Target, an HPr domain-containing protein from Paenibacillus: MQTRVLTIINEEGLHLRPAQVLANAAGQFTADIYVEVVGGGEANAKSVLGIIALGLEKGAEVKLSADGEDEEQAVAKLAELFEQGFGEQ

Starting design, a 68-residue helical minibinder: SRLISAFISFFATLGYENDARMLVEEAGGDEREVYRKAQKIYKKAGLEDEEPRKGLEDLLAFMKALLN

A model of the two together, with the target as the first chain:
């Protein structure tokens, strides 16, 4: 299992557009992938509605975890998307 | 449950049926938890189009009425 702590940089948080980008990218990997909010809930990273329901705002810290054959590639790709603001910067 | 069925049916019209079913399953079928998650989606999704935004508002009102 691979994990990484990341920060939301999007001004409006993970609303529908970045949530869709995250879920689409996560769906290309076979690993089980979760986003956990420090002090809050957890969502399957492959679920757009689950991600939105976390209510992630700018500055929130999340723990990204991937467990599976492609877990290293999954964490590396998804961390890059977090750092790029899912294309909204 | 009428509340859960309405939730899934609404998001199915937006192409998110599987996502909605996963969310209900994660909530253990708890209607109040599903309602709370629907409220968060309304606040955070950033639905710009009037029709889906209004539809979700109507869904929330319906779910609230069922919980009272």
């Amino acid at each position: 299992m691979q994990t990484r702590v990341l920060t939301i940089i999007n001004e409006e948080g993970l609303h529908l557009r970045p949530a869709q980008v995250l879920a689409n990218a996560a769906g290309q990997f076979t690993a089980d992938i979760y986003v956990e909010v420090v002090g809050g809930g957890e969502a399957n990273a492959k679920s757009v509605l689950g991600i939105i329901a976390l209510g992630l705002e700018k500055g929130a810290e999340v723990k990204l975890s991937a467990d599976g054959e492609d877990e290293e590639q999954a964490v590396a790709k998804l961390a890059e998307l977090f750092e790029q603001g899912f294309g909204e910067q | 449950s009428r509340l859960i069925s309405a939730f899934i049916s609404f998001f199915a019209t937006l192409g998110y049926e599987n996502d909605a079913r996963m969310l209900v399953e994660e909530a253990g079928g708890d209607e109040r938890e599903v309602y709370r998650k629907a409220q968060k989606i309304y606040k955070k999704a950033g639905l710009e189009d009037e029709e889906p935004r209004k539809g979700l508002e109507d869904l929330l009102a319906f779910m609230k009425a069922l919980l009272n």

The site centres on a hydrophobic stretch of target helix bearing Val48, Leu49, Ile52 and Ala53, with the target's polar Gln20, Asn44, Ser47 and Glu57 around it. All structures and binding outcomes here are computed predictions, not measurements. Each trial mutates the baseline, meaning the best design so far. Residues belong to the binder unless identified as the target's.

## Trial 1

Leu23, in helix 2, rests against target Leu49. Rate Leu23 to Ser: helps, hurts, or neutral?

Result: It hurts predicted binding. Ser23 hardly reaches target Leu49. Asp19 gains hydrogen bonds to target Ser47 and the Leu49 backbone, but these apparently cannot replace the lost hydrophobic packing.

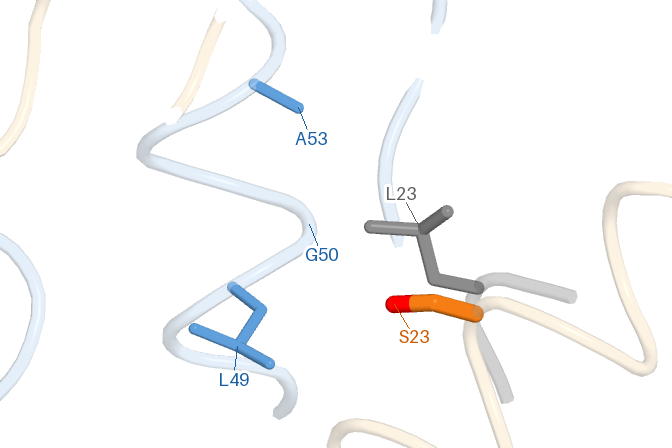
Leu23 to Ser near target Leu49, Gly50 and Ala53, with the old side chain gray, the new one orange and target residues blue. Here and below, any dashes link polar atoms that lie close in one sampled model; some don't hold up in repeat predictions, and the text doesn't count them.

## Trial 2

Asp19, in helix 2, touches target Ser47 and Leu49; Ile41, in helix 3, covers target Leu49, Ile52 and Ala53. Does Asp19 to His with Ile41 to Arg improve binding?

Result: No, a large predicted regression, with no reliable placement of the binder. Arginine's charge probably suits the hydrophobic patch poorly, though either mutation could be responsible.

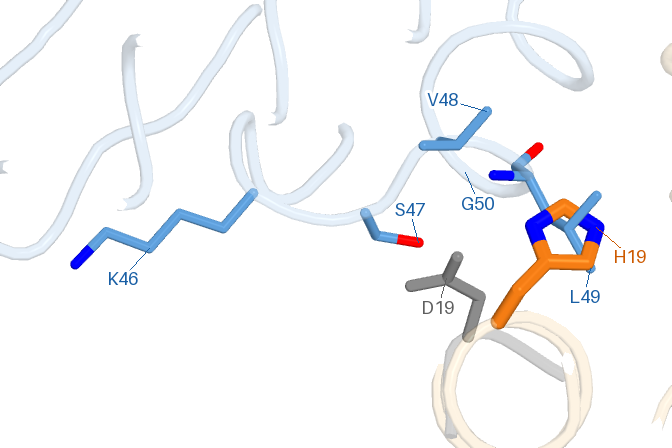
Asp19 to His, laid onto the earlier pose, near target Ser47, Val48 and Leu49.

## Trial 3

In helix 2, Tyr16 hydrogen-bonds to target Gln20 and lies against target Val48 and Leu49, while Ala20 grazes that leucine. Would Tyr16 to Val with Ala20 to Glu bind better or worse than the baseline?

Result: Far worse, by prediction, and the binding arrangement is uncertain. Losing the ring, adding charge beside a hydrophobic residue, or both may be the cause.

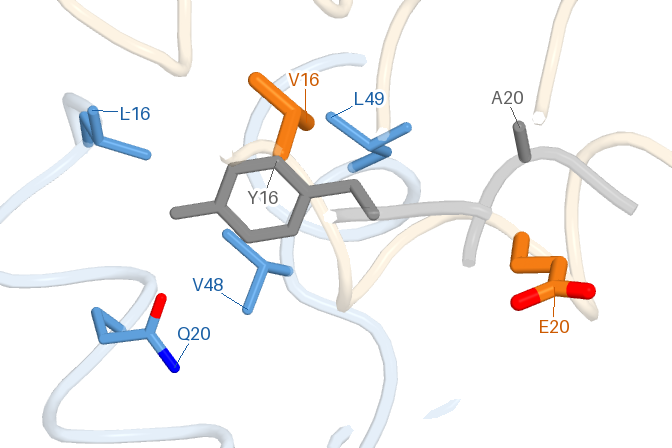
Tyr16 to Val and Ala20 to Glu, laid onto the earlier pose, near target Gln20, Val48 and Leu49.

## Trial 4

Tyr16 spans polar and nonpolar surface, from target Gln20 to Val48 and Leu49. Is the Tyr16 to Ile variant worse at binding than the baseline?

Result: Yes, it is predicted to be far worse, and no dependable complex emerges. Isoleucine is hydrophobic but has no hydroxyl and probably lacks the ring's reach.

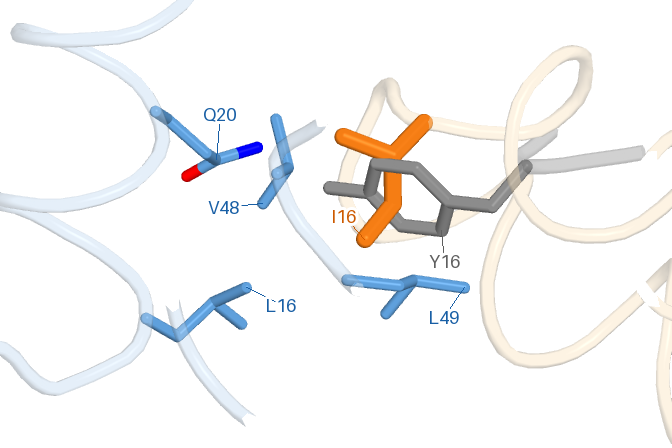
Tyr16 to Ile beside target Leu16, Gln20, Val48 and Leu49.

## Trial 5

The ring of Tyr16 lies over target Val48 and Leu49. Is Tyr16 to Lys a neutral change for binding?

Result: No, it is modelled as highly detrimental, leaving the binder's position unresolved. A flexible, charged chain is likely a poor substitute for a flat aromatic face.

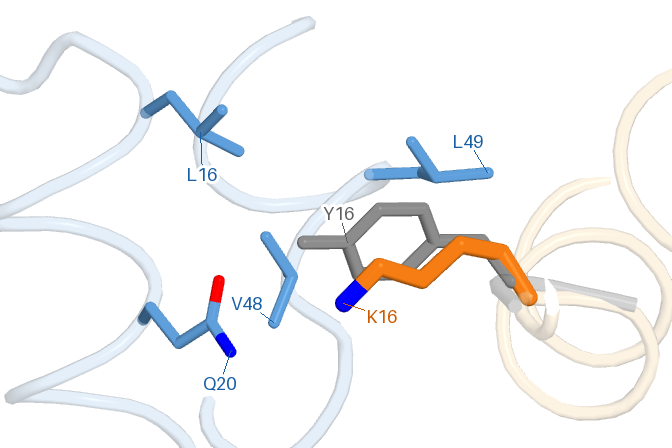
Tyr16 to Lys beside target Leu16, Gln20, Val48 and Leu49.

## Trial 6

Met22, in helix 2, contacts target Asn44 and Ser47. Does the binder bind better with Met22 to Glu?

Result: Yes, predicted binding is better, and Glu22 joins the baseline. It hydrogen-bonds to target Asn44, and Asp19 gains a bond to the target's Leu49 backbone, although Lys37 loses contact with target Ala53. This polar edge seems to suit a carboxylate better than methionine.

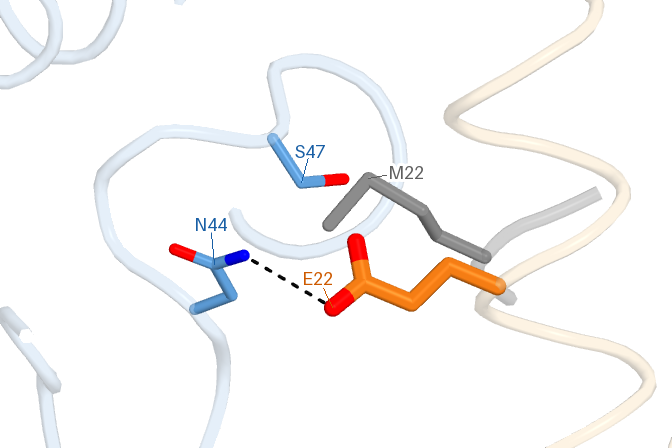
Met22 to Glu beside target Asn44 and Ser47.

## Trial 7

Leu23 makes a hydrophobic contact with target Leu49. Rate Leu23 to Tyr: helps, hurts, or neutral?

Result: It hurts badly in the prediction, which gives no trustworthy docking. Tyrosine may be too bulky where serine seemed too small and polar.

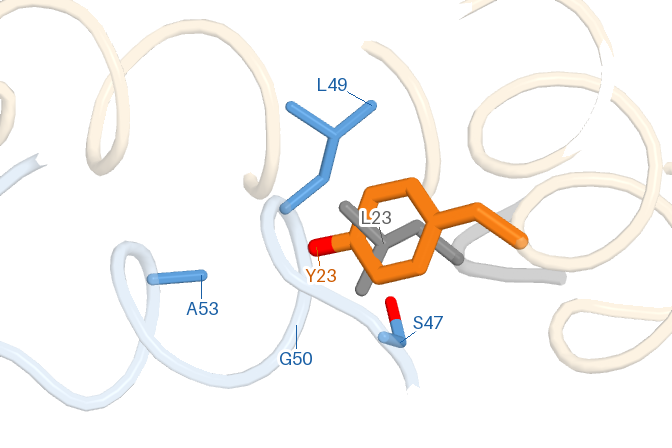
Leu23 to Tyr near target Ser47, Leu49, Gly50 and Ala53.

## Trial 8

Phe11, in helix 1, touches target Leu49, and Glu22 bonds to target Asn44. Does Phe11 to Tyr with Glu22 to Ala represent an improvement?

Result: No, a large computed regression, without a credible bound structure. Alanine cannot keep glutamate's hydrogen bond, and the added hydroxyl may disturb hydrophobic packing; this trial cannot separate the two.

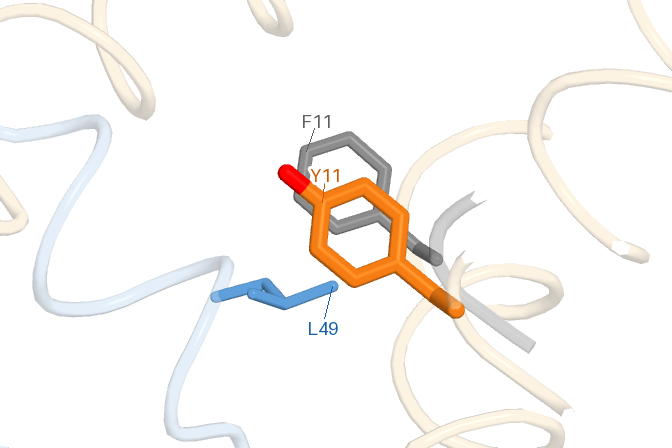
Phe11 to Tyr beside target Leu49.

## Trial 9

Tyr16 and Glu22 hydrogen-bond to target Gln20 and Asn44, respectively. Would Tyr16 to Phe with Glu22 to Met bind better or worse than the baseline?

Result: It is expected to bind worse. Phe16 still covers target Val48 and Leu49, and Met22 touches target Asn44, but both hydrogen bonds vanish. Their combined loss likely outweighs a new bond from Asp19 to target Ser47.

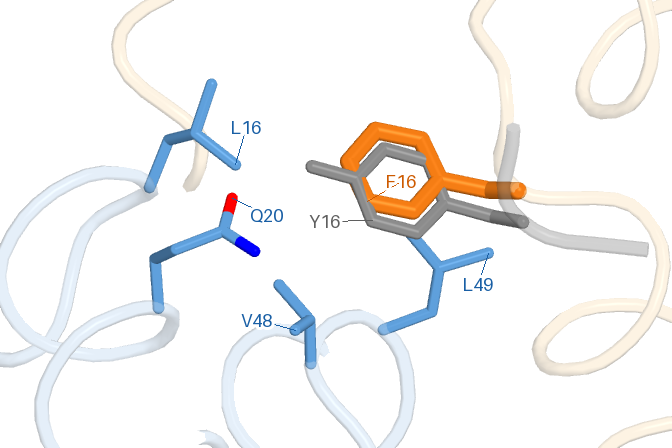
Tyr16 to Phe beside target Leu16, Gln20, Val48 and Leu49.

## Trial 10

Lys40, in helix 3, leans on target Ala53; Gly46, in the following loop, has no lasting target contact. Is Lys40 to Arg with Gly46 to Lys worse at binding than the baseline?

Result: No, it is predicted to be better, and both mutations are carried forward. Arg40 keeps the contact with target Ala53 and hydrogen-bonds to its backbone, while Lys46 reaches target His15. Either addition could explain the gain.

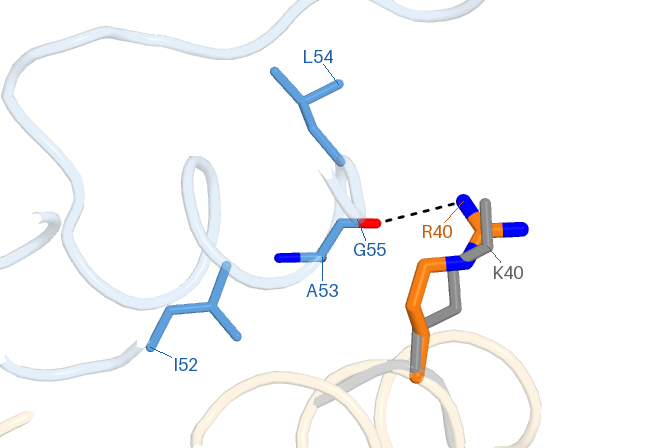
Lys40 to Arg near target Ile52, Ala53, Leu54 and Gly55.

## Trial 11

Asp19 now hydrogen-bonds to the backbone of target Val48 and Leu49. Ala45, in helix 3, touches target Ile52 and shares a backbone-to-backbone hydrogen bond with target Leu16. Is Asp19 to Leu with Ala45 to Met neutral?

Result: No, it is very detrimental to modelled binding, and the binder cannot be placed reliably. Leucine's side chain accepts no hydrogen bonds, and methionine may crowd the closely spaced backbones.

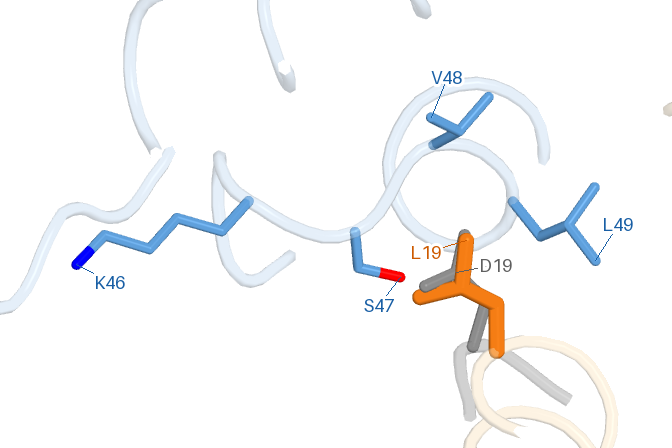
Asp19 to Leu near target Lys46, Ser47, Val48 and Leu49.

## Trial 12

Arg40 bonds to the target's Ala53 backbone; Lys54, in helix 4, has no regular partner on the target. Does the binder bind better with Arg40 to Lys and Lys54 to Glu?

Result: No, predicted binding is about the same, so the baseline stays. Lys40 touches target Ala53 and Gly55 without the hydrogen bond, Glu54 finds no steady partner, and Glu22 gains packing against target Asn44. This suggests, without proving, that Lys46 matters more than Arg40 in trial 10.

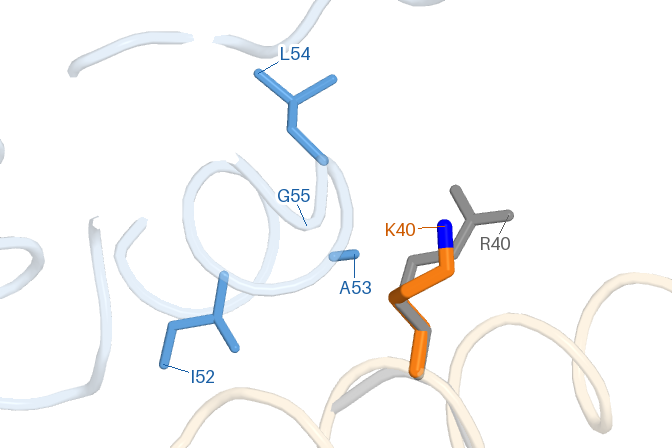
Arg40 to Lys near target Ile52, Ala53, Leu54 and Gly55.

## Trial 13

Ile41 sits against target Leu49, Ile52 and Ala53. Rate Ile41 to Leu: helps, hurts, or neutral?

Result: It hurts computed binding greatly. Leu41 touches the same residues, and Arg40 even gains a bond to the target's Leu54 backbone, so the contacts do not explain the drop. Isoleucine's branching may simply fit better.

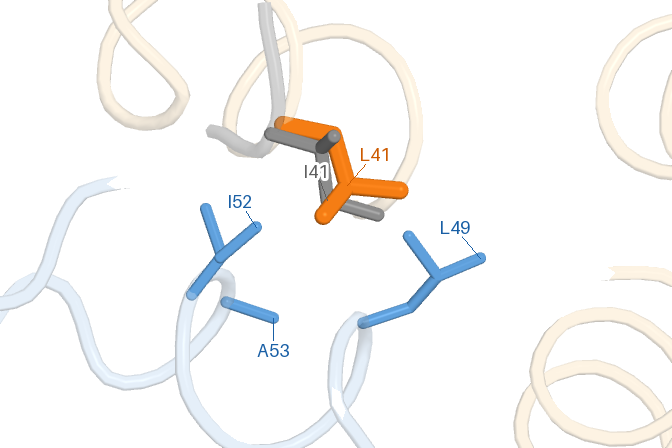
Ile41 to Leu beside target Leu49, Ile52 and Ala53.

## Trial 14

Tyr16 combines a bond to target Gln20 with packing against target Val48 and Leu49. Does Tyr16 to Gln improve binding?

Result: No, the prediction is a large regression with no clear binding arrangement. Glutamine can form hydrogen bonds but presumably cannot replace the ring's nonpolar surface.

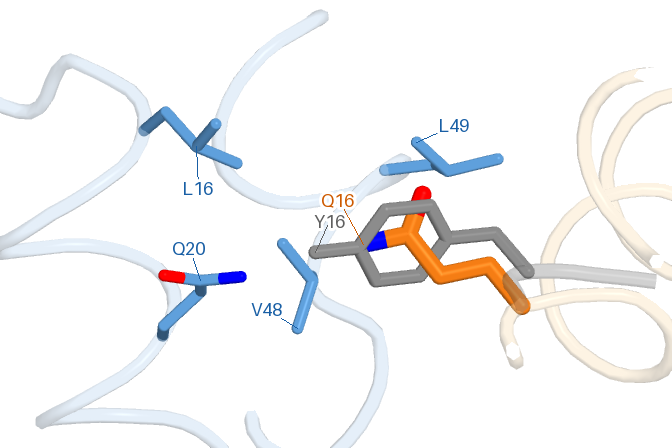
Tyr16 to Gln beside target Leu16, Gln20, Val48 and Leu49.

## Trial 15

Asp19 bonds to the backbone of target Val48 and Leu49, where their helix begins. Would Asp19 to Arg bind better or worse than the baseline?

Result: Far worse, as modelled, with no convincing complex. The exposed backbone NH groups at a helix's start favor a small, negative acceptor, so long, positive arginine is probably mismatched.

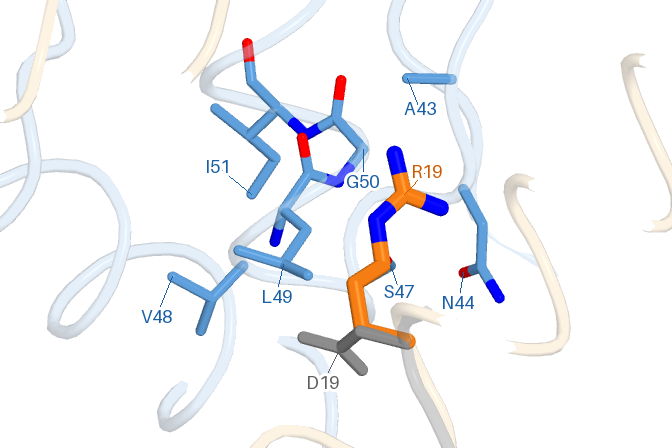
Asp19 to Arg, laid onto the earlier pose, near target Asn44, Ser47, Val48 and Leu49.

## Trial 16

Phe11 presents its nonpolar ring to target Leu49. Is Phe11 to Tyr, on its own, worse at binding than the baseline?

Result: Yes, far worse in the prediction. Tyr11 still meets target Leu49, and Glu22 gains packing against target Asn44, so the contacts offer no explanation. Burying the hydroxyl may be costly.

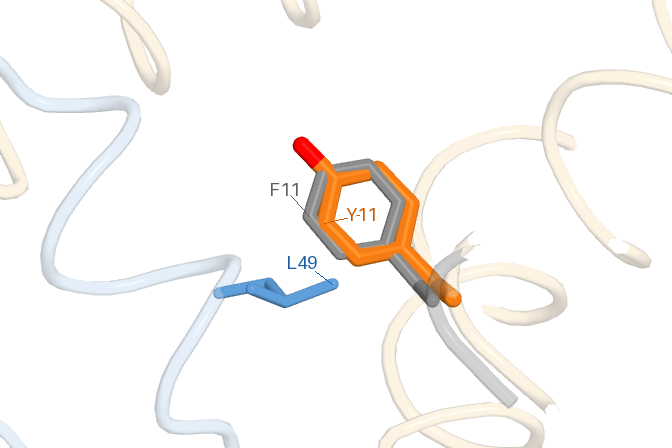
Phe11 to Tyr beside target Leu49.

## Trial 17

Lys44, in helix 3, lies against target Gly55 and Glu57, forming a salt bridge with the latter. Is Lys44 to Tyr a neutral change?

Result: No, it is predicted to be beneficial, and Tyr44 enters the baseline. It touches both residues without the salt bridge, while Arg40 gains a bond to the target's Leu54 backbone. A broad ring on this loop may be worth more than an exposed ion pair.

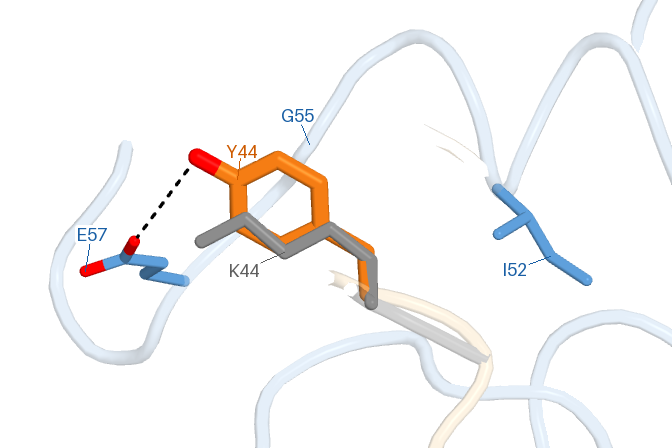
Lys44 to Tyr near target Ile52, Gly55 and Glu57.

## Trial 18

Phe11 contacts target Leu49, and Tyr44 covers target Gly55 and Glu57. Does the binder bind better with Phe11 to Met and Tyr44 to Leu?

Result: No, expected binding is far worse. Met11 still reaches target Leu49, but Leu44 retains only target Gly55. Losing either aromatic surface could contribute.

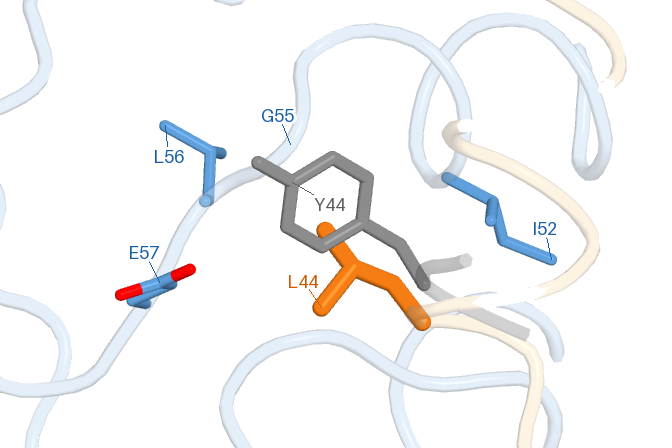
Tyr44 to Leu near target Ile52, Gly55, Leu56 and Glu57.

## Trial 19

Ala45 nestles against target Ile52, its backbone bonded to that of target Leu16. Rate Ala45 to His: helps, hurts, or neutral?

Result: It hurts predicted binding severely. The backbone bond survives, but contact with target Ile52 disappears. Histidine probably cannot fit where alanine's methyl group sits.

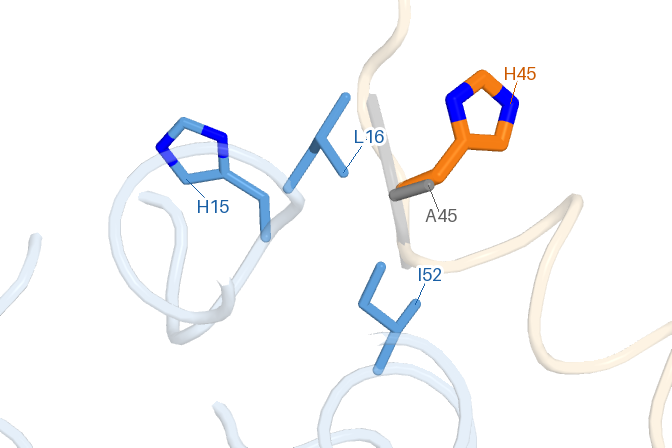
Ala45 to His near target His15, Leu16 and Ile52.

## The final design

The best design carries Met22 to Glu, Lys40 to Arg, Lys44 to Tyr and Gly46 to Lys, and is predicted to bind far better than the start, with a confidently modelled interface.

Final sequence: SRLISAFISFFATLGYENDARELVEEAGGDEREVYRKAQRIYKYAKLEDEEPRKGLEDLLAFMKALLN

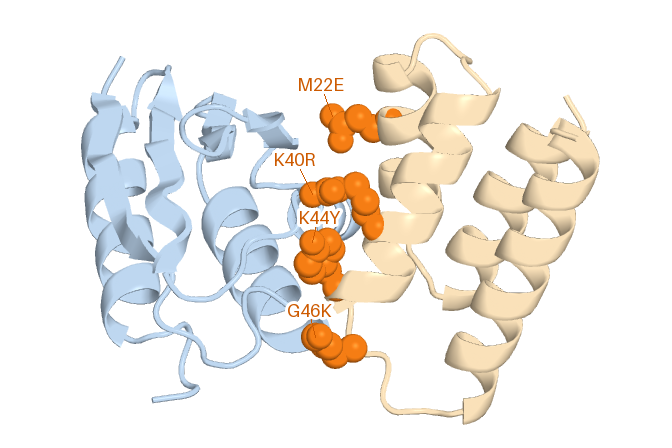
The final complex, with the target pale blue, the binder pale orange and side chains that differ from the start as orange spheres.

## What this target wants

The predictions favor a closely fitted hydrophobic core around target Leu49, built from Phe11, Tyr16, Leu23 and Ile41. Position 16 does best with an aromatic ring that also hydrogen-bonds to target Gln20. Position 19 suits a short acceptor, aspartate, against the backbone at the start of the target helix, and position 45 suits a small side chain beside target Ile52.

The predicted gains come at the edges: a carboxylate at 22 for target Asn44, tyrosine at 44 over target Gly55 and Glu57, and, as a pair, Arg40 at the target's Ala53 and Leu54 backbone and Lys46 against target His15. The unchanged Glu48 also forms a salt bridge with target Arg17 in the final model.

The predictions argue against removing the ring at 16, reversing the charge at 19, enlarging 45, or placing a small polar or bulky residue at 23. Even conservative core mutations, such as Ile41 to Leu and Phe11 to Tyr, carry large predicted costs.